The target was the putative HTH-type transcriptional regulator YdfH from Pseudomonadota.

Target sequence: MALLKSAKSGRPMPLARQVYDELHKRILRFELKPYQVLSEASVSEMLGVSRTPAREALTKLAENKFVDVVPQRGSQVAPLRLEDLDRSQFMREALEVALLRRAMSSGEGAALVKGLRKEITLQRTYVTFEDTESFYASDEAFHGLIAEYAKQPSVLPEILRLKDHMDRFRHLMVAAVEDLDTIIKQHIAIADAIEAGDEALAEERMIKHLRRIFDYIDEARDKFPDYFEQSEEHVRAAR

Starting nanobody, numbered sequentially along the chain: QVQLQESGGGLVQAGGSLRLSCAASGNIYSYNRMGWYRQAPGKEREFVAAITSDGNTRYADSVKGRFTISRDNAKNTVYLQMNSLKPEDTAVYYCASFFGLYWGQGTQVTVSS

Here is the predicted structure of the unmutated complex.
């Protein structure tokens, strides 16, 4: 499907942002594959836009490390990198644990738990109807409630940006290996610890929950070895 | 920065056992996956075993049933118990963390027939 852009009358969203969002989505879903060349011309043709918004979108994708600018090869879709996963996970754990501590000290723990359990109920419904997209939106809402009760809702966009790199791994794994019932069990365990007022246990359970992705990295590498960054030695030899 | 130090390698006869240790220090994240890789002379490095911080294990087919990986999270130390060793297990064994992002210096294991 072509990009849903300015063809709609008077749209306020900048065209470069629409191009960015569409390319980003295709990168996360592996519709644009690791190492695939993305020139201004190819993006312009693919999405039916001029070169200026295509260039701006590619620049932003490179800033966010979804595109590499490789000498003599141009722009290409970035591979999955263990270094990006390591950084994103470290930062996400630090932020989400800090938010959890603040939320639990807010005096509104009962209201928080009520909201979290509502999201857990929705998650079970989405599993029953095989609505994976809504399931992950509810997963994000679960973490968003914690940020809201920490009185730091402006931190949530930063967490979501860190999750983008992790979401690439998730999209490889969802159909084959990810156990959504396990995610729900982990959400329940976190909510139980919050309800009990046990901050140390809530943090432990949150960290275990956030590290769930690590259980699947080996299978993803086995199934899609070409999607991961090769060692610097192999990359140089292959050029 | 992660610092990984292997120990426990040596010479052993076929059918024997060795226990490798890997002490991790520095900026070790307890959530990191730790494991062992090996490299025989003239061959590519290959995966041997891995263990997550919560104890989930994975083994290469060539070592299943003979090798056991374990860890002591309080000491940030990972162990590889190698039983029923074969000459083809001869290699430098490397401790690695985070799916092979970080490496130790290696310890030689030699299995004589």
């Amino acid at each position: 499907m072509a990009l849903l852009k300015s063809a709609k009358s008077g749209r306020p969203m900048p065209l470069a942002r629409q191009v960015y969002d569409e390319l980003h989505k295709r990168i996360l879903r592996f519709e644009l594959k690791p190492y695939q060349v993305l020139s201004e011309a190819s993006v312009s043709e693919m999405l039916g836009v001029s070169r200026t918004p295509a260039r701006e979108a590619l620049t932003k994708l490179a800033e966010n490390k979804f595109v590499d600018v490789v000498p003599q090869r141009g722009s290409q879709v970035a591979p999955l990198r263990l270094e990006d996963l390591d950084r994103s996970q470290f930062m996400r754990e630090a932020l989400e644990v800090a938010l959890l501590r603040r939320a639990m000290s807010s005096g509104e723990g009962a209201a928080l738990v009520k909201g979290l359990r509502k999201e857990i109920t929705l998650q079970r419904t989405y599993v029953t109807f095989e609505d994976t997209e809504s399931f992950y939106a509810s997963d994000e809402a679960f973490h968003g409630l914690i940020a809201e009760y920490a009185k730091q809702p402006s931190v949530l966009p930063e967490i979501l940006r860190l999750k983008d790199h992790m979401d690439r791994f998730r999209h490889l794994m969802v159909a084959a290996v990810e156990d959504l019932d396990t995610i729900i069990k982990q959400h329940i365990a976190i909510a139980d610890a919050i309800e009990a007022g046990d901050e140390a246990l809530a943090e432990e359970r949150m960290i275990k929950h956030l590290r769930r992705i690590f259980d699947y990295i080996d299978e993803a590498r086995d199934k899609f070895p070409d999607y991961f960054e090769q060692s610097e030695e192999h990359v140089r030899a292959a050029r | 920065q992660v610092q990984l130090q292997e120990s426990g390698g040596g010479l052993v006869q076929a059918g024997g056992s060795l226990r490798l240790s890997c002490a991790a220090s520095g900026n070790i994240y307890s959530y990191n996956r730790m494991g062992w890789y090996r490299q025989a002379p003239g061959k590519e490095r290959e995966f041997v075993a891995a263990i997550t911080s919560d104890g989930n294990t994975r083994y290469a087919d060539s070592v299943k049933g003979r090798f056991t990986i374990s860890r002591d999270n309080a000491k940030n130390t990972v162990y590889l118990q190698m039983n029923s060793l074969k000459p083809e297990d001869t290699a430098v064994y490397y401790c690695a963390s985070f799916f092979g992002l970080y490496w130790g210096q290696g310890t030689q294991v030699t299995v004589s027939s």

All structures, and every verdict on whether a change strengthened, weakened or maintained binding, were computed rather than measured.

## Candidate 1: p.Tyr31Asn + p.Arg33Thr

These changes removed an aromatic ring and a positive charge from CDR1, the nanobody's first binding loop. The starting design could not be placed reliably on YdfH, so the old residues' partners were unknown. Computed binding went down, and the starting design remained the incumbent. The candidate also lacked a dependable pose, leaving no contacts to explain the loss.

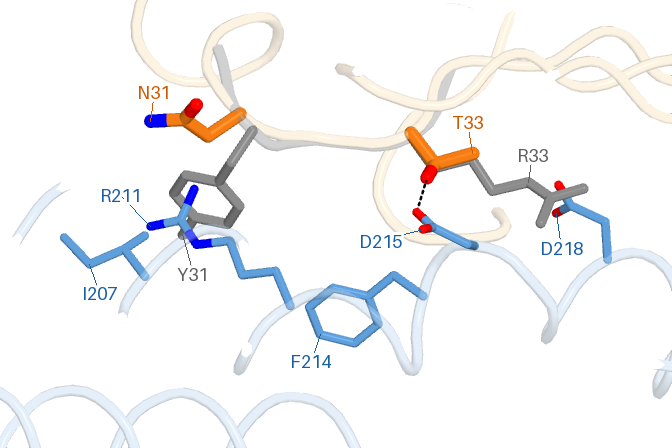
The p.Tyr31Asn + p.Arg33Thr changes, with the old binder laid onto the new pose, old side chains gray, new ones orange, and target residues including Arg211, Phe214 and Asp218 blue. Throughout, dashed lines are the polar contacts of just the one model drawn; only those that persist from model to model count as bonds in the text.

## Candidate 2: p.Tyr31Ala + p.Phe99Gln

Two nanobody rings with unknown contacts were replaced, one in CDR1 by a methyl group and one in CDR3 by a polar amide. The pair lowered computed binding and was dropped. Losing nonpolar surface may have hurt, but neither change was tested alone.

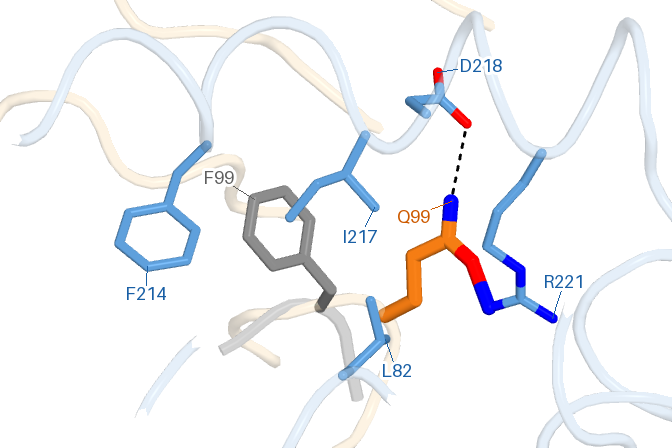
The p.Phe99Gln change with target Leu82, Phe214 and Ile217.

## Candidate 3: p.Arg58Ser

The nanobody's Arg58, in CDR2, had no assignable partner when it was shortened to serine. Computed binding fell, so arginine stayed. Its charge or reach may have been useful, although the modelled placement was too uncertain to show how.

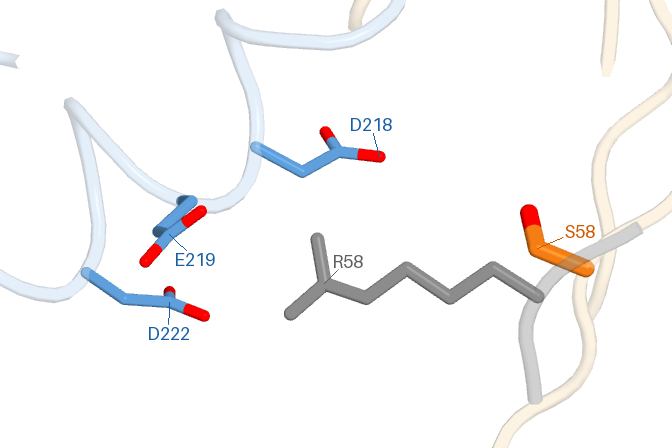
The p.Arg58Ser change with target Asp218, Glu219 and Asp222.

## Candidate 4: p.Tyr29Gly + p.Tyr31Val

Two CDR1 tyrosines, neither with established contacts, became flexible glycine and branched valine. Computed binding went down against the incumbent. Glycine might have loosened the loop, but no trustworthy pose supported that idea.

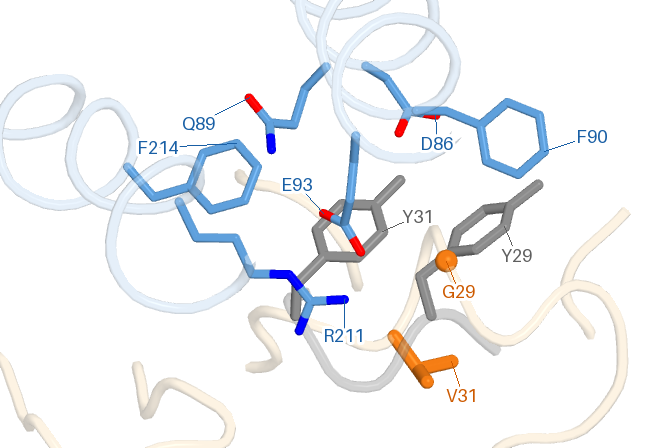
The p.Tyr29Gly + p.Tyr31Val changes with target Phe90, Glu93 and Arg211.

## Candidate 5: p.Tyr31Leu + p.Tyr102Asn

This candidate put leucine in CDR1 and asparagine in CDR3, each replacing a tyrosine whose partners were unknown. The incumbent held, because computed binding declined. With the complex still unresolved, neither position could be blamed.

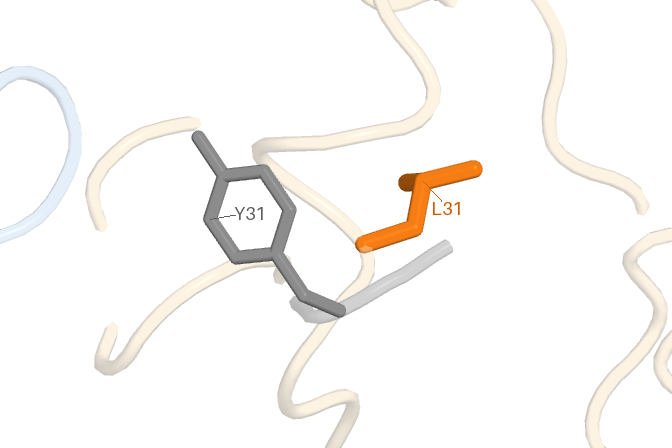
The p.Tyr31Leu change, with the old binder laid onto the new pose and no target residue near enough to draw.

## Candidate 6: p.Tyr29Arg + p.Ser53His

A positive charge entered CDR1 and an imidazole ring entered CDR2, at positions with no defined contacts. Computed binding dropped, and both were discarded. The model offered no firm interface from which to infer a cause.

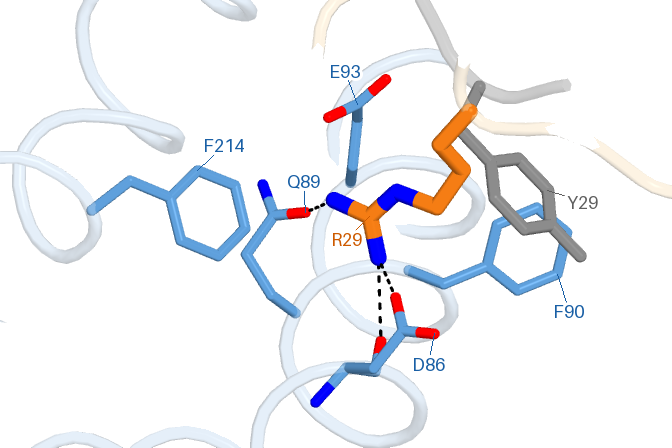
The p.Tyr29Arg change with target Asp86, Phe90 and Glu93.

## Candidate 7: p.Tyr29Ile + p.Ser53Tyr

The same two nanobody positions, their partners still undefined, received a branched hydrocarbon and a phenol ring. Computed binding went down, leaving the starting design in place. Again the pose was too doubtful to explain why.

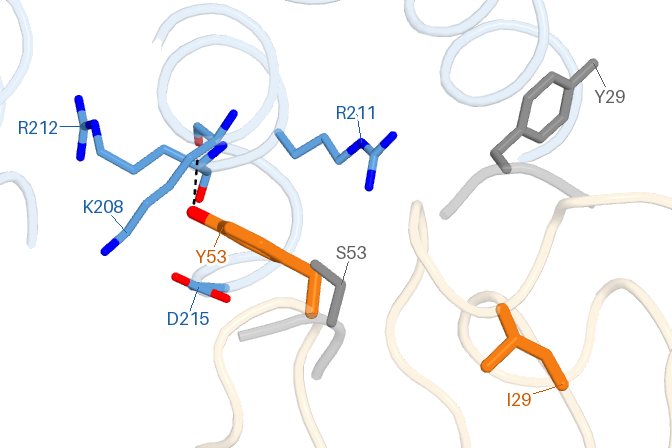
The p.Tyr29Ile + p.Ser53Tyr changes with target Lys208, Arg211 and Asp215, the old binder laid onto the new pose.

## Candidate 8: p.Asn32Tyr + p.Gly100Asp

The nanobody gained an aromatic ring in CDR1 and a negative charge in CDR3, replacing residues without known contacts. Computed binding went up, and this candidate became the incumbent.

The model now gave a credible pose. Nanobody Tyr32 lay against target Phe214 and hydrogen-bonded to target Asp215, while nanobody Asp100 formed a salt bridge with target Arg221. Tyrosine offers both a nonpolar face and a hydroxyl, which plausibly suited this mixed patch, and aspartate supplied a charge that glycine lacked. Their separate shares of the gain were unknown.

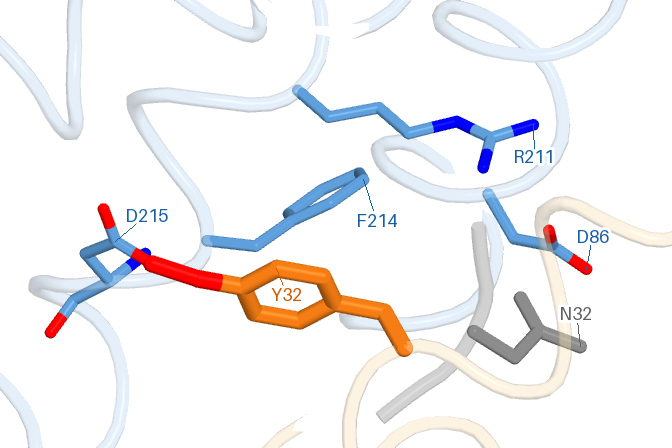
The p.Asn32Tyr change with target Arg211, Phe214 and Asp215.

## Candidate 9: p.Asn27Ser + p.Phe99Ser

In the incumbent, CDR1's Asn27 rested against target Phe90, and CDR3's Phe99 nestled among target Leu82, Phe214, Ile217 and Asp218. With serine at both positions, computed binding went down and the pair was set aside. The pose became uncertain, perhaps because serine could not cover the largely hydrophobic patch under the ring, though the CDR1 change may also have contributed.

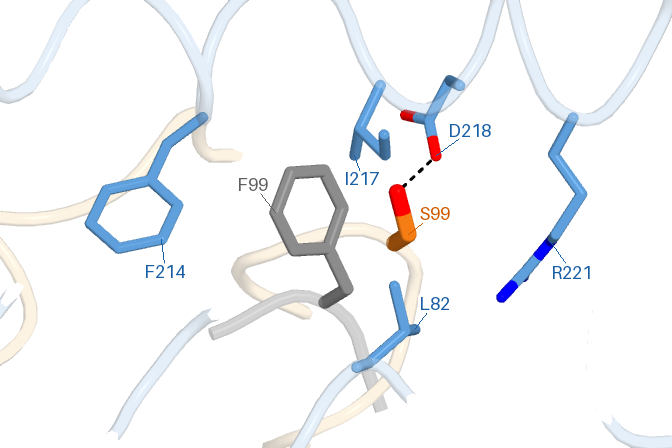
The p.Phe99Ser change with target Leu82, Phe214, Ile217 and Asp218.

## Candidate 10: p.Asp100Leu

Leucine replaced the CDR3 aspartate that had paired with target Arg221. Computed binding fell sharply, and aspartate was kept. No reliable pose survived. Leucine branches much as aspartate does but carries no charge, so the result suggested that the salt bridge was an important anchor.

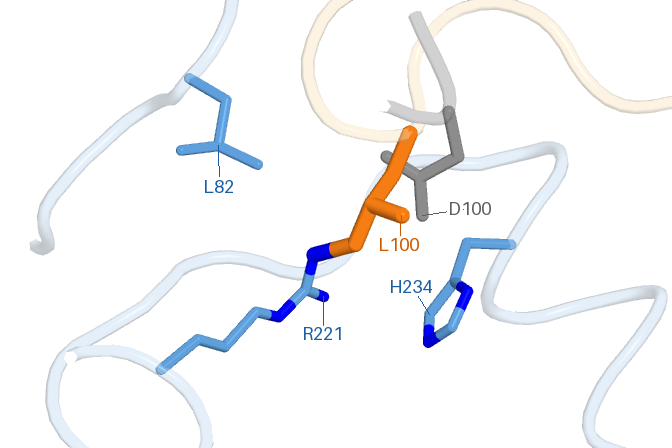
The p.Asp100Leu change with target Leu82, Arg221 and His234.

## Candidate 11: p.Tyr102Phe

This change removed only the hydroxyl from CDR3's Tyr102, a residue that had leaned on target Asp86 and hydrogen-bonded to it. Computed binding was essentially unchanged, and the incumbent retained tyrosine. Phenylalanine merely grazed target Asp86, implying that the lost contact contributed little. A hydrogen bond can bring little net benefit when water is an equally good partner.

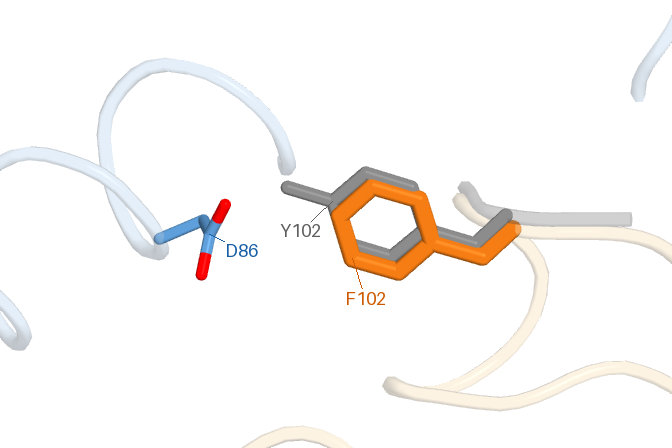
The p.Tyr102Phe change with target Asp86.

## Candidate 12: p.Ile28Ser + p.Tyr29Ser

Two adjacent CDR1 residues became serine. Ile28 had only brushed target Arg211, whereas Tyr29 had lain against target Phe90 and Glu93. Computed binding rose substantially, and both changes were carried forward.

Nanobody Ser28 still made only glancing contact with target Arg211, and nanobody Ser29 now sat against that arginine. CDR2's Asp54 also came close to target Asp215, a potentially repulsive pairing. These contacts did not readily explain so large a gain. Smaller, polar side chains may have let the loop settle better, but neither serine could be credited individually.

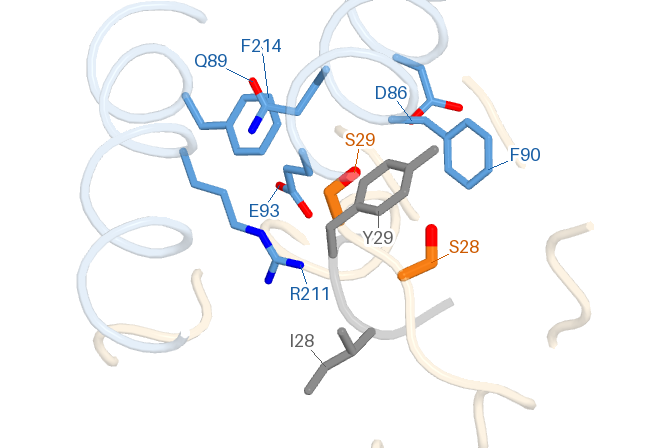
The p.Ile28Ser + p.Tyr29Ser changes with target Phe90, Glu93 and Arg211.

## Candidate 13: p.Phe98Arg

Arginine replaced CDR3's Phe98, whose ring had fitted against target Leu82, Leu85, Asp86 and Phe214. Computed binding went down steeply, so phenylalanine stayed. The candidate could no longer be placed with confidence. Despite the target's aspartate, this patch was mostly nonpolar and probably could not repay the cost of stripping water from a charged group.

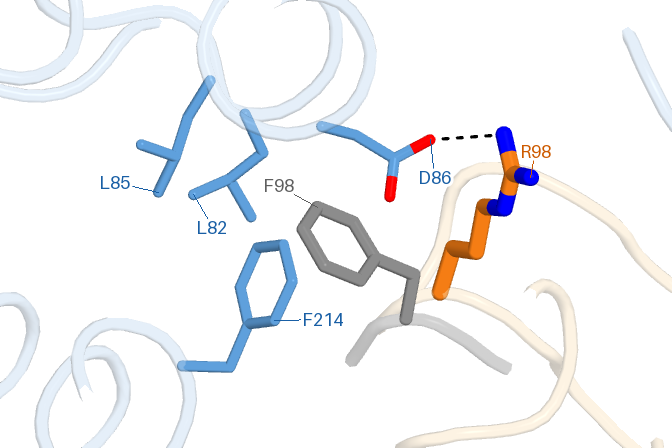
The p.Phe98Arg change with target Leu82, Leu85, Asp86 and Phe214.

## Candidate 14: p.Tyr31Ile

CDR1's Tyr31, which had no persistent contact with the target, became isoleucine. Computed binding went up, making this the new incumbent.

Isoleucine found no lasting partner either, but the close approach between nanobody Asp54 and target Asp215 disappeared. The benefit may therefore have been indirect, through a shift in the loops that eased repulsion. Earlier replacements here, including the similar valine and leucine, had come with other changes in the starting design, so they were not comparable tests.

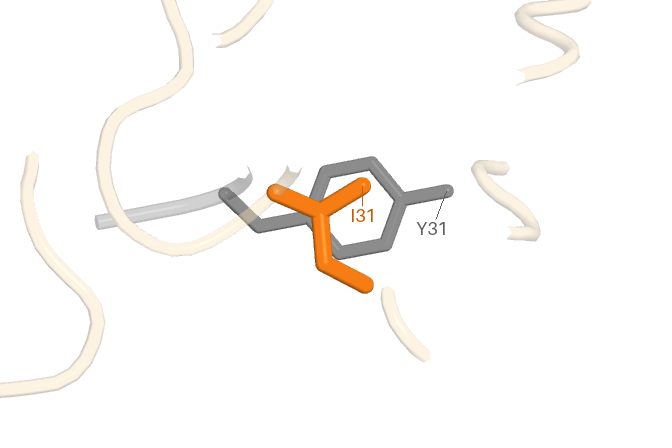
The p.Tyr31Ile change, with no target residue close enough to show.

## Candidate 15: p.Phe99Leu

Leucine kept CDR3's position 99 hydrophobic while removing the ring that had contacted target Leu82, Phe214, Ile217 and Asp218. A large drop in computed binding followed, and the incumbent stood. The pose became unreliable, as it had in the candidate with serine here. Hydrophobicity alone was apparently insufficient, and the patch probably needed phenylalanine's size and flat shape.

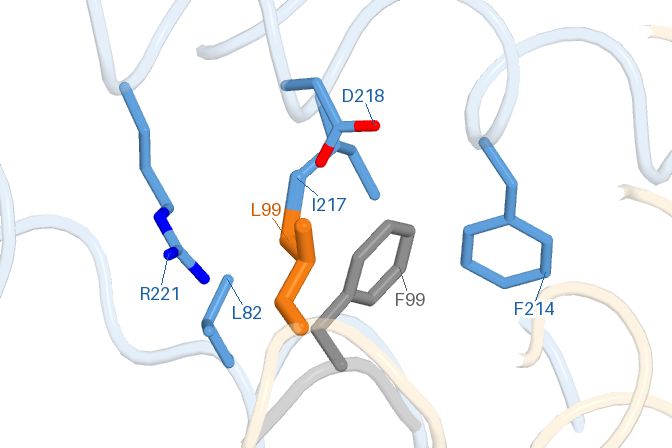
The p.Phe99Leu change with target Leu82, Phe214, Ile217 and Asp218.

## The resulting design

Candidate 14 was the best overall, carrying p.Ile28Ser + p.Tyr29Ser + p.Tyr31Ile + p.Asn32Tyr + p.Gly100Asp. Its computed binding was far above the starting design's, and its interface with the target's helices was predicted with moderate confidence.

Final sequence: QVQLQESGGGLVQAGGSLRLSCAASGNSSSIYRMGWYRQAPGKEREFVAAITSDGNTRYADSVKGRFTISRDNAKNTVYLQMNSLKPEDTAVYYCASFFDLYWGQGTQVTVSS

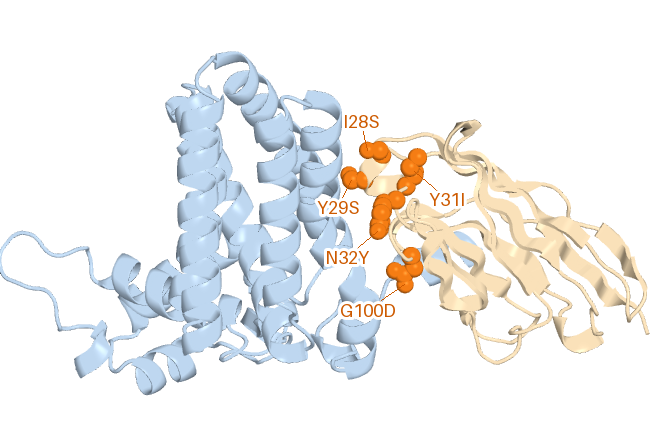
The whole complex, with the target pale blue, the nanobody pale orange and side chains differing from the start as orange spheres.

## What the predictions favored

The predictions favored an aromatic core, with nanobody Phe98 and Phe99 covering target Leu82, Leu85, Phe214 and Ile217, and nanobody Tyr32 meeting target Arg211, Phe214 and Asp215.

Complementary charges accompanied that core. Nanobody Asp100 paired with target Arg221 and hydrogen-bonded to target His234. Further salt bridges joined nanobody Arg33 to target Asp218, nanobody Arg58 to target Asp218 and Asp222, and nanobody Asp54 to target Lys208, although the last was never tested by a change.

Elsewhere in the nanobody, the predictions preferred serines together at 28 and 29 and isoleucine over tyrosine at 31, while the hydroxyl at 102 was dispensable. They argued against putting a positive charge at 98, shrinking the ring at 99 even to leucine, or giving up the charged side chains at 58 and 100.